Scientist: The target is the flagellar protein FliL from Methylococcaceae, perhaps only one domain of it: MRLSVLLLSFLLMSSWAYANEGSSSGEGGMEYLEITPKITVNLAEPRSYLLVNVQLLAEGPKAVEKLKKHMPAIKHELIMLLSGRSTDSIQTMEQREALRKETAAAIKKTLEHYEDSDGFRDAFFSEFLINY
The starting binder is a 120-residue nanobody, numbered straight along the chain rather than by an antibody scheme: QVQLVESGGGLVQAGGSLRLSCAASGSTSNIASMGWYRQAPGKQREVVATSGYTGRIYYADSVKGRFTISRDNDKNTVDLQMNNLKPEDTADYYCRANRVNDDLSVTSYWGQGTQVTVSS

Structure prediction before any mutation:
Amino acid sequence: MRLSVLLLSFLLMSSWAYANEGSSSGEGGMEYLEITPKITVNLAEPRSYLLVNVQLLAEGPKAVEKLKKHMPAIKHELIMLLSGRSTDSIQTMEQREALRKETAAAIKKTLEHYEDSDGFRDAFFSEFLINY
Amino acid sequence: QVQLVESGGGLVQAGGSLRLSCAASGSTSNIASMGWYRQAPGKQREVVATSGYTGRIYYADSVKGRFTISRDNDKNTVDLQMNNLKPEDTADYYCRANRVNDDLSVTSYWGQGTQVTVSS
Repeated sequence: MRLSVLLLSFLLMSSWAYANEGSSSGEGGMEYLEITPKITVNLAEPRSYLLVNVQLLAEGPKAVEKLKKHMPAIKHELIMLLSGRSTDSIQTMEQREALRKETAAAIKKTLEHYEDSDGFRDAFFSEFLINY
Repeated sequence: QVQLVESGGGLVQAGGSLRLSCAASGSTSNIASMGWYRQAPGKQREVVATSGYTGRIYYADSVKGRFTISRDNDKNTVDLQMNNLKPEDTADYYCRANRVNDDLSVTSYWGQGTQVTVSS
């Protein structure tokens, strides 16, 4: 019964640098899953686009497995949700927070369609760039 | 491919109303958003109103309270009810649809446009 050196070094490099972090690995812990590649969508204004980097928050390895299983449907839903929005509707902190909540709700609804929403907690934008 | 056909343009007196309609045909699954745009002579094309597939709506400030967009996802139509029209609303009006392809790329489709002229 031996912990691998890889597992120990991963925990040291990624998890222990953050003051407010709960469990980021192991069973039953909170984990972030990045949607890759970054999502780019056209906005309502001609020649404008939005680039976002989306982080999914899940509790436990089963929830992470379900997010990976449904990643194509999640990506499709996000592109459907984000495409064609006006730049005026995504400018302020309040507008971006509303969009973040809407994004998390849409992902949860997608997972609920497959009965696989247990353990999905939230979604966040780690990058949010509007090109005019 | 998606084809967009606009109708309902014409000449109207200031204060009057028009209803524009746009019908999408072809590969109409996965249309993420539809909207109305306009272009006056010598000006850049601008967004007038948009409707997302979940029913989220945007209006440009210049038309809020006067224009109403409505979308029927079953019929793949988007309409623009234009009330209290003003001479500055005179433009070519274009329908746009944004479709998400199987490879997750997004293609924009445009109609040919319909002319709206508001006389004073």
Where does it sit on the target?

Colleague: On a patch built from three parts of FliL: a strand at T40 to N42 running into a loop at L43 to P46, a helix from P72 to L81, and the loop S83 to S86, with D88 and E102 at the edge. All of this, structures and outcomes alike, is computed; nothing here has been measured in a laboratory. In the model, binder residues L104 and V100 in CDR3 and A32 and Y53 in CDR1 and CDR2 lie against the helix, while Y37 and R96 hold the L43 to P46 loop.

Scientist: Take the first mutant: L to V at position 104 and V to Y at position 106, both in CDR3. L104 packs on target residues K75, H76 and I79; V106 only grazes N42, I79 and S83. Does this pair weaken or strengthen the association?

Colleague: It is predicted to weaken it, so both mutations are dropped. Y106 does gain contacts, packing on V41, N42, I79 and S83 and hydrogen-bonding to S83 and the N42 backbone. V104, though, now reaches only P72 and K75, and binder residues Y53 and Y58 lose their hydrogen bonds to E77 and D88. The smaller V probably fills less space against the helix, but the two changes can't be separated.

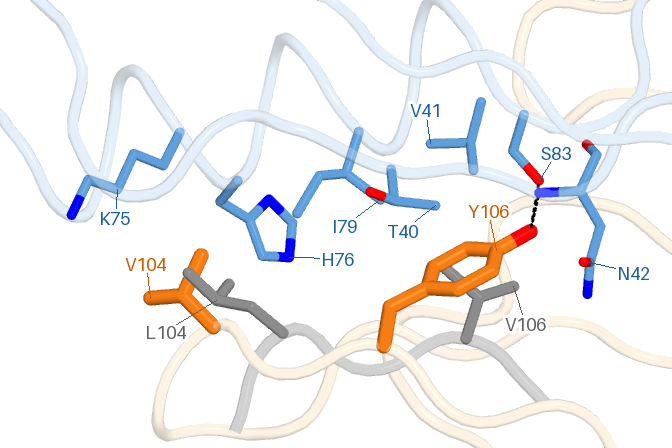
L to V at position 104 and V to Y at position 106, old side chains gray and new ones orange, near target residues N42, K75, H76 and I79 in blue. These views use one predicted model apiece and draw its polar contacts as dashes; a bond that most other predictions lack is treated as absent in the text.

Scientist: Next, T to N at position 50 in CDR2. T50 lightly touches A44 and G84 of the target. Does the mutation improve complementarity?

Colleague: No, predicted binding worsens by a wide margin, and T50 stays. N50 gains a hydrogen bond to the backbone of G84. Elsewhere, N30 stops packing on H76, and the hydrogen bonds from Y53 to E77 and Y58 to D88 disappear. Perhaps one new polar contact can't repay those losses.

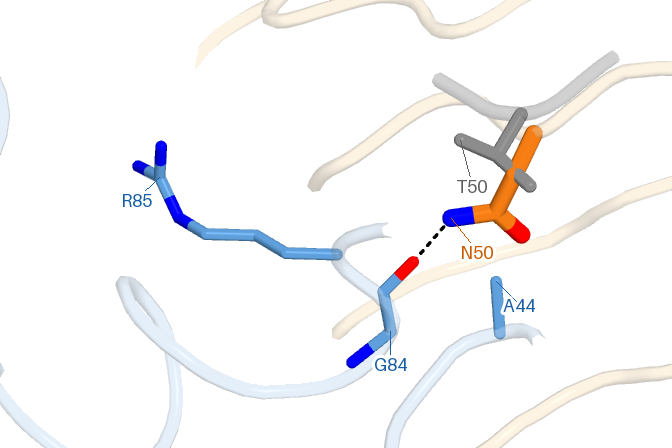
T to N at position 50, beside target residues A44, G84 and R85.

Scientist: Now a double mutant: S to R at position 33 in CDR1, and R to D at position 96 in CDR3. S33 brushes S83 and G84, while R96 hydrogen-bonds to the backbone of L43 and A44. What is the expected outcome relative to the working design?

Colleague: Likely impaired, so neither mutation is kept. R33 packs on G84 and hydrogen-bonds to its backbone, but D96 has no lasting contact with the target, and Y37 no longer packs on A44. D is shorter than R and carries the opposite charge, which probably costs the hold on the loop, though R33 may share the blame.

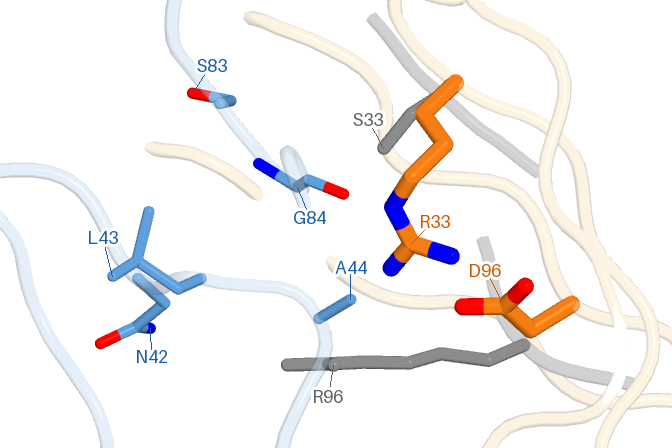
S to R at position 33 and R to D at position 96, near target residues L43, A44, S83 and G84.

Scientist: Another pair in CDR3: R to L at position 96 and L to I at position 104. R96 still holds the L43 and A44 backbone, and L104 still packs on K75, H76 and I79. Is binding better, or not?

Colleague: Not better; it is predicted to be much worse, and the working design stands. L96 makes no stable contact, and I104 keeps only H76. L has no polar group to replace R's hydrogen bonds, a likely part of the loss, but I104 changes too, so the damage can't be apportioned.

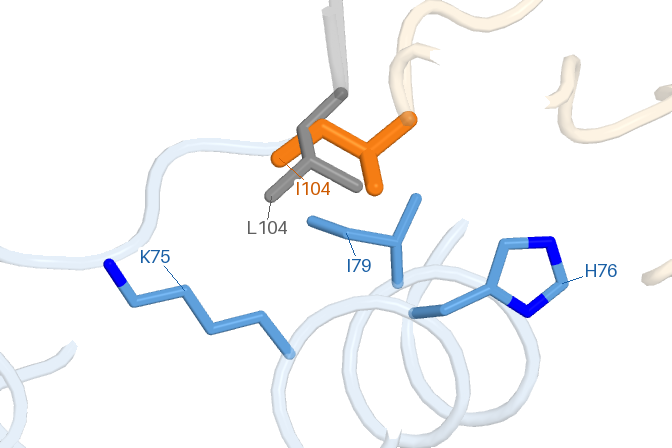
L to I at position 104, facing target residues K75, H76 and I79.

Scientist: A single mutation, then: Y to F at position 53 in CDR2. Y53 packs on M80 and hydrogen-bonds to E77. Is this a gain-of-affinity substitution?

Colleague: No, it is predicted to reduce affinity, so Y53 stays. F53 still packs on M80, but the bond to E77 is gone, as is the one from Y58 to D88. F is Y without the hydroxyl, so the lost polar contact is a plausible reason.

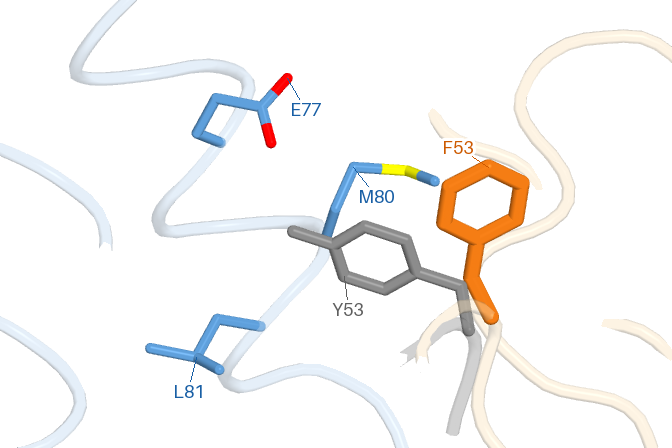
Y to F at position 53, near target residues E77, M80 and L81.

Scientist: Same position, different chemistry: Y to H at position 53, together with S to G at position 33. Y53 has the M80 and E77 contacts you just described, and S33 only skims S83 and G84. Weaker or stronger association?

Colleague: Weaker, by prediction, and both mutations are discarded. H53 packs on M80 without bonding to E77, and G33 has no steady contact. H keeps a ring but is smaller and more polar than Y, which may suit M80 less well. G33 could contribute too.

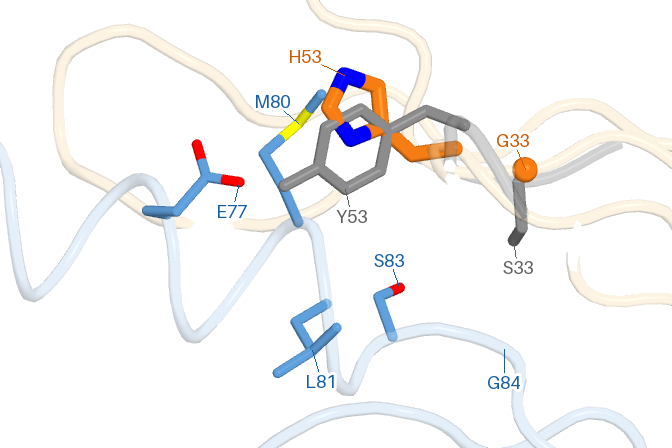
Y to H at position 53 and S to G at position 33, near target residues E77, M80, S83 and G84.

Scientist: Try R to Q at position 56 in CDR2. R56 packs on the target's R85, with two positive charges close together. Does Q improve complementarity?

Colleague: No, binding is predicted to be unchanged, so R56 remains. Q56 touches R85 and E102 only lightly. Removing a like-charge clash while giving up packing may roughly cancel out.

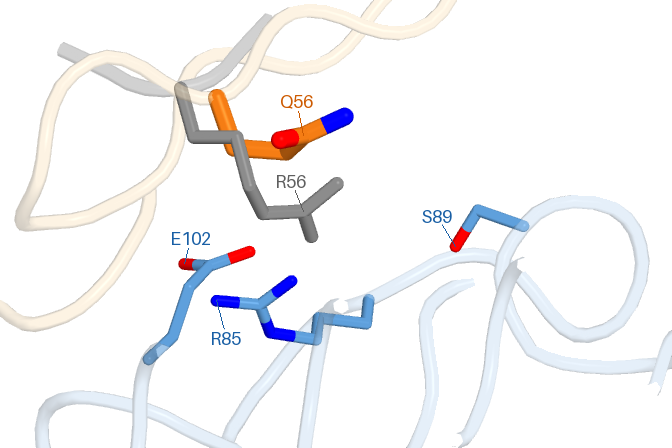
R to Q at position 56, near target residues R85, S89 and E102.

Scientist: What about R to F at position 56, with S to A at position 33? The old contacts are the same: R56 on R85, S33 faintly on S83 and G84. What is the expected outcome?

Colleague: Likely comparable to the working design, which is left as it was. F56 packs on G84 and R85, A33 still grazes S83 and G84, and T54 now packs on L81. Y53 loses its bond to E77, yet the prediction doesn't fall. Position 56 seems tolerant so far, whether the side chain is charged, polar or aromatic.

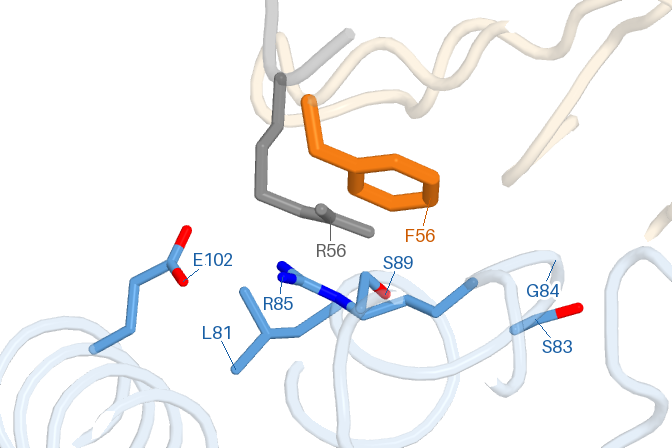
R to F at position 56, among target residues G84, R85 and E102.

Scientist: Back to position 53 with Y to W, plus T to V at position 54. Y53 packs on M80 and bonds to E77; T54 barely meets E102. Is binding better, or not?

Colleague: Not better; much worse, by prediction, and both are rejected. W53 still packs on M80, V54 has no steady contact, and S108 gains a hydrogen bond to N42. W is bulkier than Y and may fit poorly, but the contacts don't explain so large a drop.

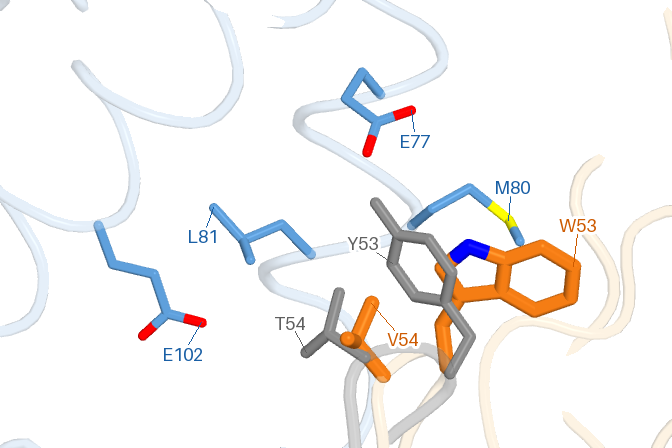
Y to W at position 53 and T to V at position 54, near target residues E77, M80 and E102.

Scientist: Consider S to N at position 33 with N to S at position 101 in CDR3. S33 makes its usual slight contact with S83 and G84, and N101 has none that lasts. Is this pair a gain in affinity?

Colleague: Yes, affinity is predicted to improve, and both mutations are carried forward. N33 packs on G84 and hydrogen-bonds to its backbone, S101 lightly touches H76, and N30 now also packs on M80. N's longer polar side chain plausibly helps at G84, but the pair shares the credit.

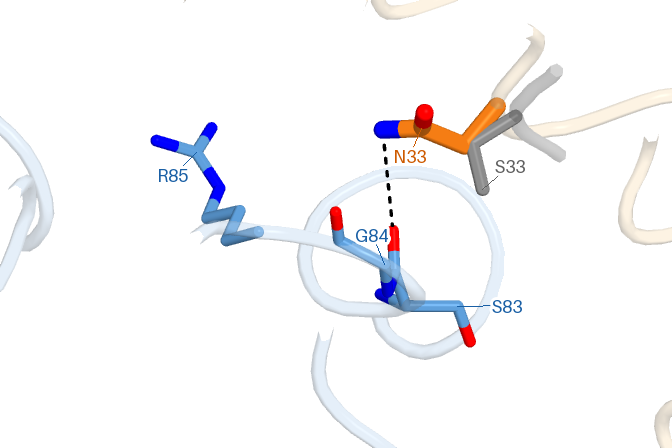
S to N at position 33, near target residues S83, G84 and R85.

Scientist: With N33 and S101 in the working design, take L to R at position 104. L104 packs on K75, H76 and I79. Does R weaken or strengthen the association?

Colleague: It is predicted to weaken it greatly, so L104 stays. R104 touches the same three residues, but now sets a positive charge close to K75's. That repulsion, and the loss of a greasy side chain, are the likely reasons. No other mutation clouds this one.

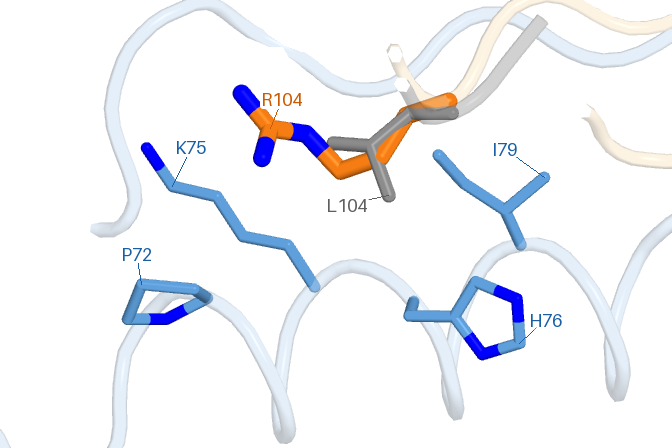
L to R at position 104, near target residues K75, H76 and I79.

Scientist: Still in CDR3, N to L at position 98. N98 just brushes G84. Does the mutation improve complementarity?

Colleague: Yes, predicted binding improves, and L98 joins the working design. It packs on N42 and S83, and Y37 now packs on P46. There are losses: T54's hydrogen bond to E102 and V100's packing on H76. The larger hydrophobic contact probably outweighs them, and as a single mutation it earns the credit itself.

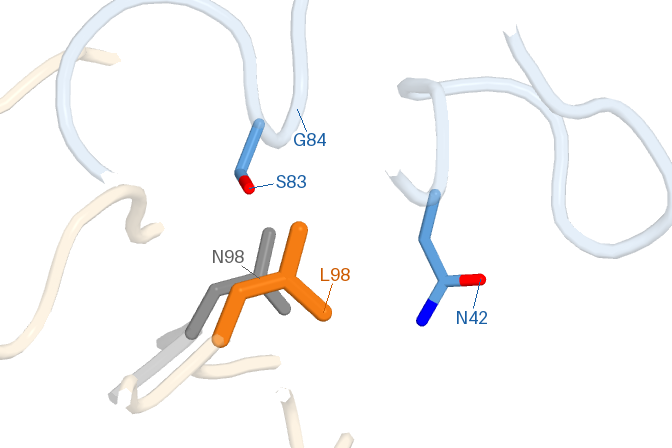
N to L at position 98, near target residues N42, S83 and G84.

Scientist: Now V to I at position 106 and S to E at position 108. V106 lies lightly against N42, I79 and S83, and S108 has no stable contact. What is the expected outcome?

Colleague: Likely improved relative to the working design, so both are kept. I106 packs on V41 and I79, E108 grazes N42, and V47 packs on A44, while R96 gives up its bond to the A44 backbone but keeps L43's. The slightly larger I probably suits its hydrophobic neighbors, though E108's share is unknown.

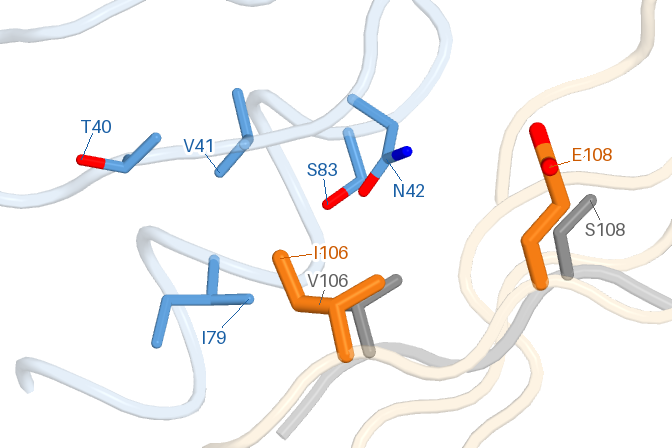
V to I at position 106 and S to E at position 108, near target residues V41, N42 and I79.

Scientist: Push position 106 further, I to F, along with R to T at position 56. I106 packs on V41 and I79. R56 packs on R85 and, in the current model, forms a salt bridge with E102. Is binding better, or not?

Colleague: Not better; the prediction is much worse, and both are dropped. F106 touches more, packing on V41, N42, I79 and S83, while T56 only grazes R85 and E102. F may be too bulky here, and T can't form the salt bridge; which matters more is unresolved.

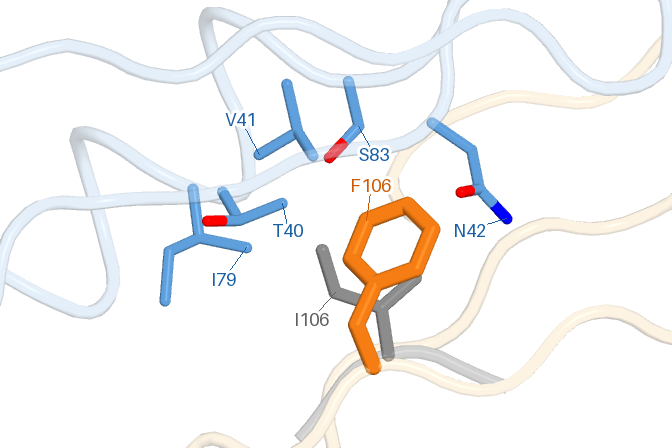
I to F at position 106, near target residues V41, N42, I79 and S83.

Scientist: Next, R to L at position 96 with V to T at position 100. R96 hydrogen-bonds to the L43 backbone, and V100 packs on H76, I79 and M80. Would this be a gain in affinity?

Colleague: No, it is predicted to reduce affinity sharply, and the working design is unchanged. The model doesn't settle on a reliable placement for this mutant, so its new contacts can't be read. Both swaps go against the surroundings: L loses R's polar reach, and T is more polar than V beside I79 and M80. Either could be responsible.

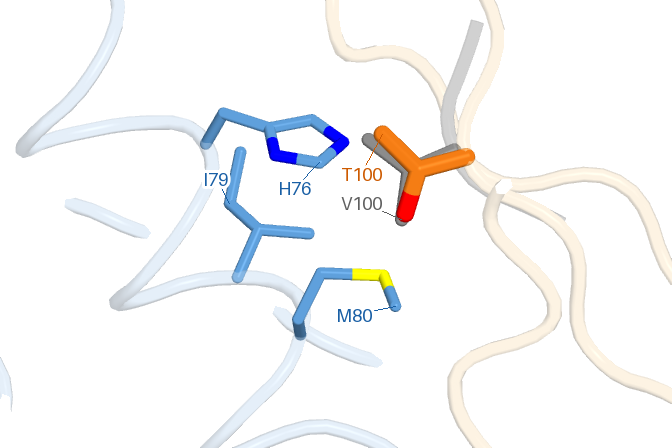
V to T at position 100, near target residues H76, I79 and M80.

Scientist: And V to L at position 100, alone? V100 has the same H76, I79 and M80 contacts. Weaker or stronger?

Colleague: Neither, by prediction, so V100 stays. L100 packs on the same three residues, while N30 loses its packing on H76 and I106 its packing on V41. One hydrophobic side chain seems to do the job about as well as the other.

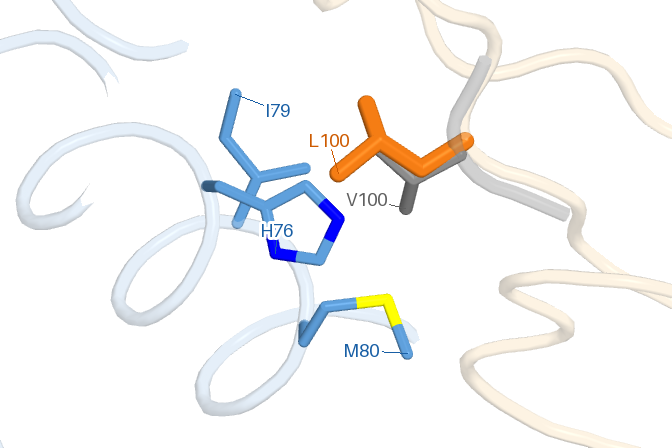
V to L at position 100, near target residues H76, I79 and M80.

Scientist: Then two in CDR1: N to G at position 30 and N to S at position 33. N30 hydrogen-bonds to H76 and packs on H76 and M80; N33 packs on G84. Does the pair improve complementarity?

Colleague: No, binding is predicted to be unchanged, and neither mutation is adopted. G30 barely meets M80, S33 returns to a slight touch on S83 and G84, and Y53 now packs on E77. The lost contacts would suggest a penalty, so they don't explain the result. It also leaves N33's part in the earlier gain in doubt.

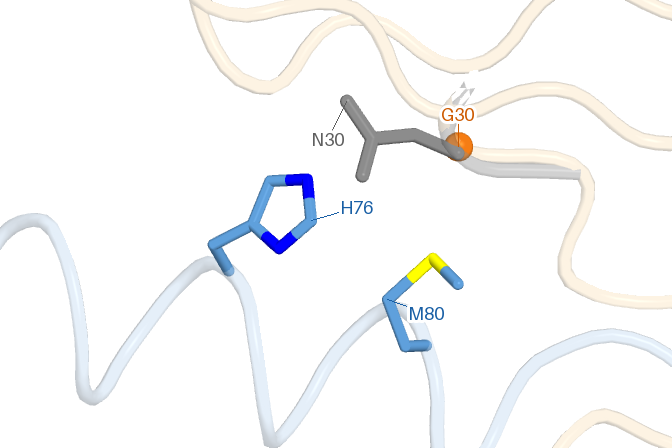
N to G at position 30, near target residues H76 and M80.

Scientist: One more pair in CDR2: T to I at position 50 and Y to M at position 53. T50 lightly touches A44 and G84, and Y53 packs on M80. What is the expected outcome?

Colleague: Likely impaired, and severely, so both are refused. The modelled placement is again unreliable, so there are no new contacts to interpret. M lacks Y's aromatic ring and hydroxyl, a possible factor, but I50 may matter as much.

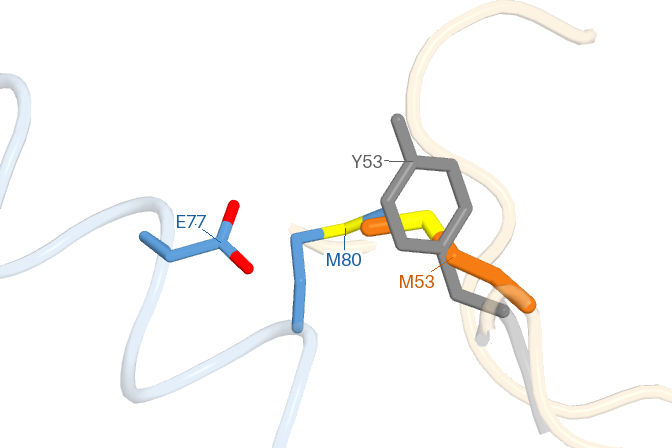
Y to M at position 53, laid onto the earlier design's pose near target residues E77 and M80.

Scientist: So which design stands at the end?

Colleague: The one carrying N33, L98, S101, I106 and E108. It is predicted to bind far better than the starting nanobody, with a confidently modelled interface. Its sequence: QVQLVESGGGLVQAGGSLRLSCAASGSTSNIANMGWYRQAPGKQREVVATSGYTGRIYYADSVKGRFTISRDNDKNTVDLQMNNLKPEDTADYYCRALRVSDDLSITEYWGQGTQVTVSS

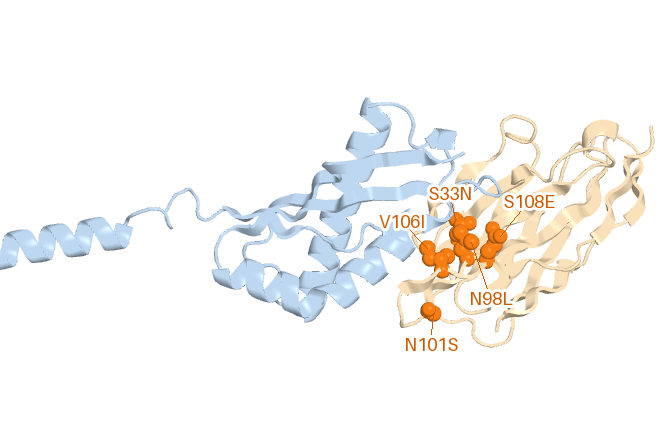
The whole final complex, with the target in pale blue, the binder in pale orange and the side chains that differ from the start as orange spheres.

Scientist: What does this target want from a binder, then?

Colleague: The predictions favor a hydrophobic CDR3 surface against the helix and the neighboring strand. Position 104 wants L: R fails there on its own, beside K75, and V and I appear only in losing pairs. Position 100 accepts V or L, while T is doubtful. Position 98 gains from L in place of N. Position 106 seems to favor a mid-sized aliphatic residue, I over V, with Y and F both in losing pairs, though each of those results includes a second mutation.

For the L43 to P46 loop, keep R at position 96, since every mutant with D or L there is worse, always with a partner mutation. In CDR2, keep Y at position 53. F loses on its own, and H, W and M lose in company. Its bond to E77 is not the whole story, because that bond comes and goes without always changing the prediction. Keep T at position 50 too, since N is much worse alone.

Other positions are more forgiving. Q at position 56 is neutral, as is F alongside A33, and the G30 and S33 pair costs nothing. Above all, avoid positive charge near K75, and don't count contacts as if they were affinity: N50, Y106 and F106 all gain some in mutants predicted to bind worse.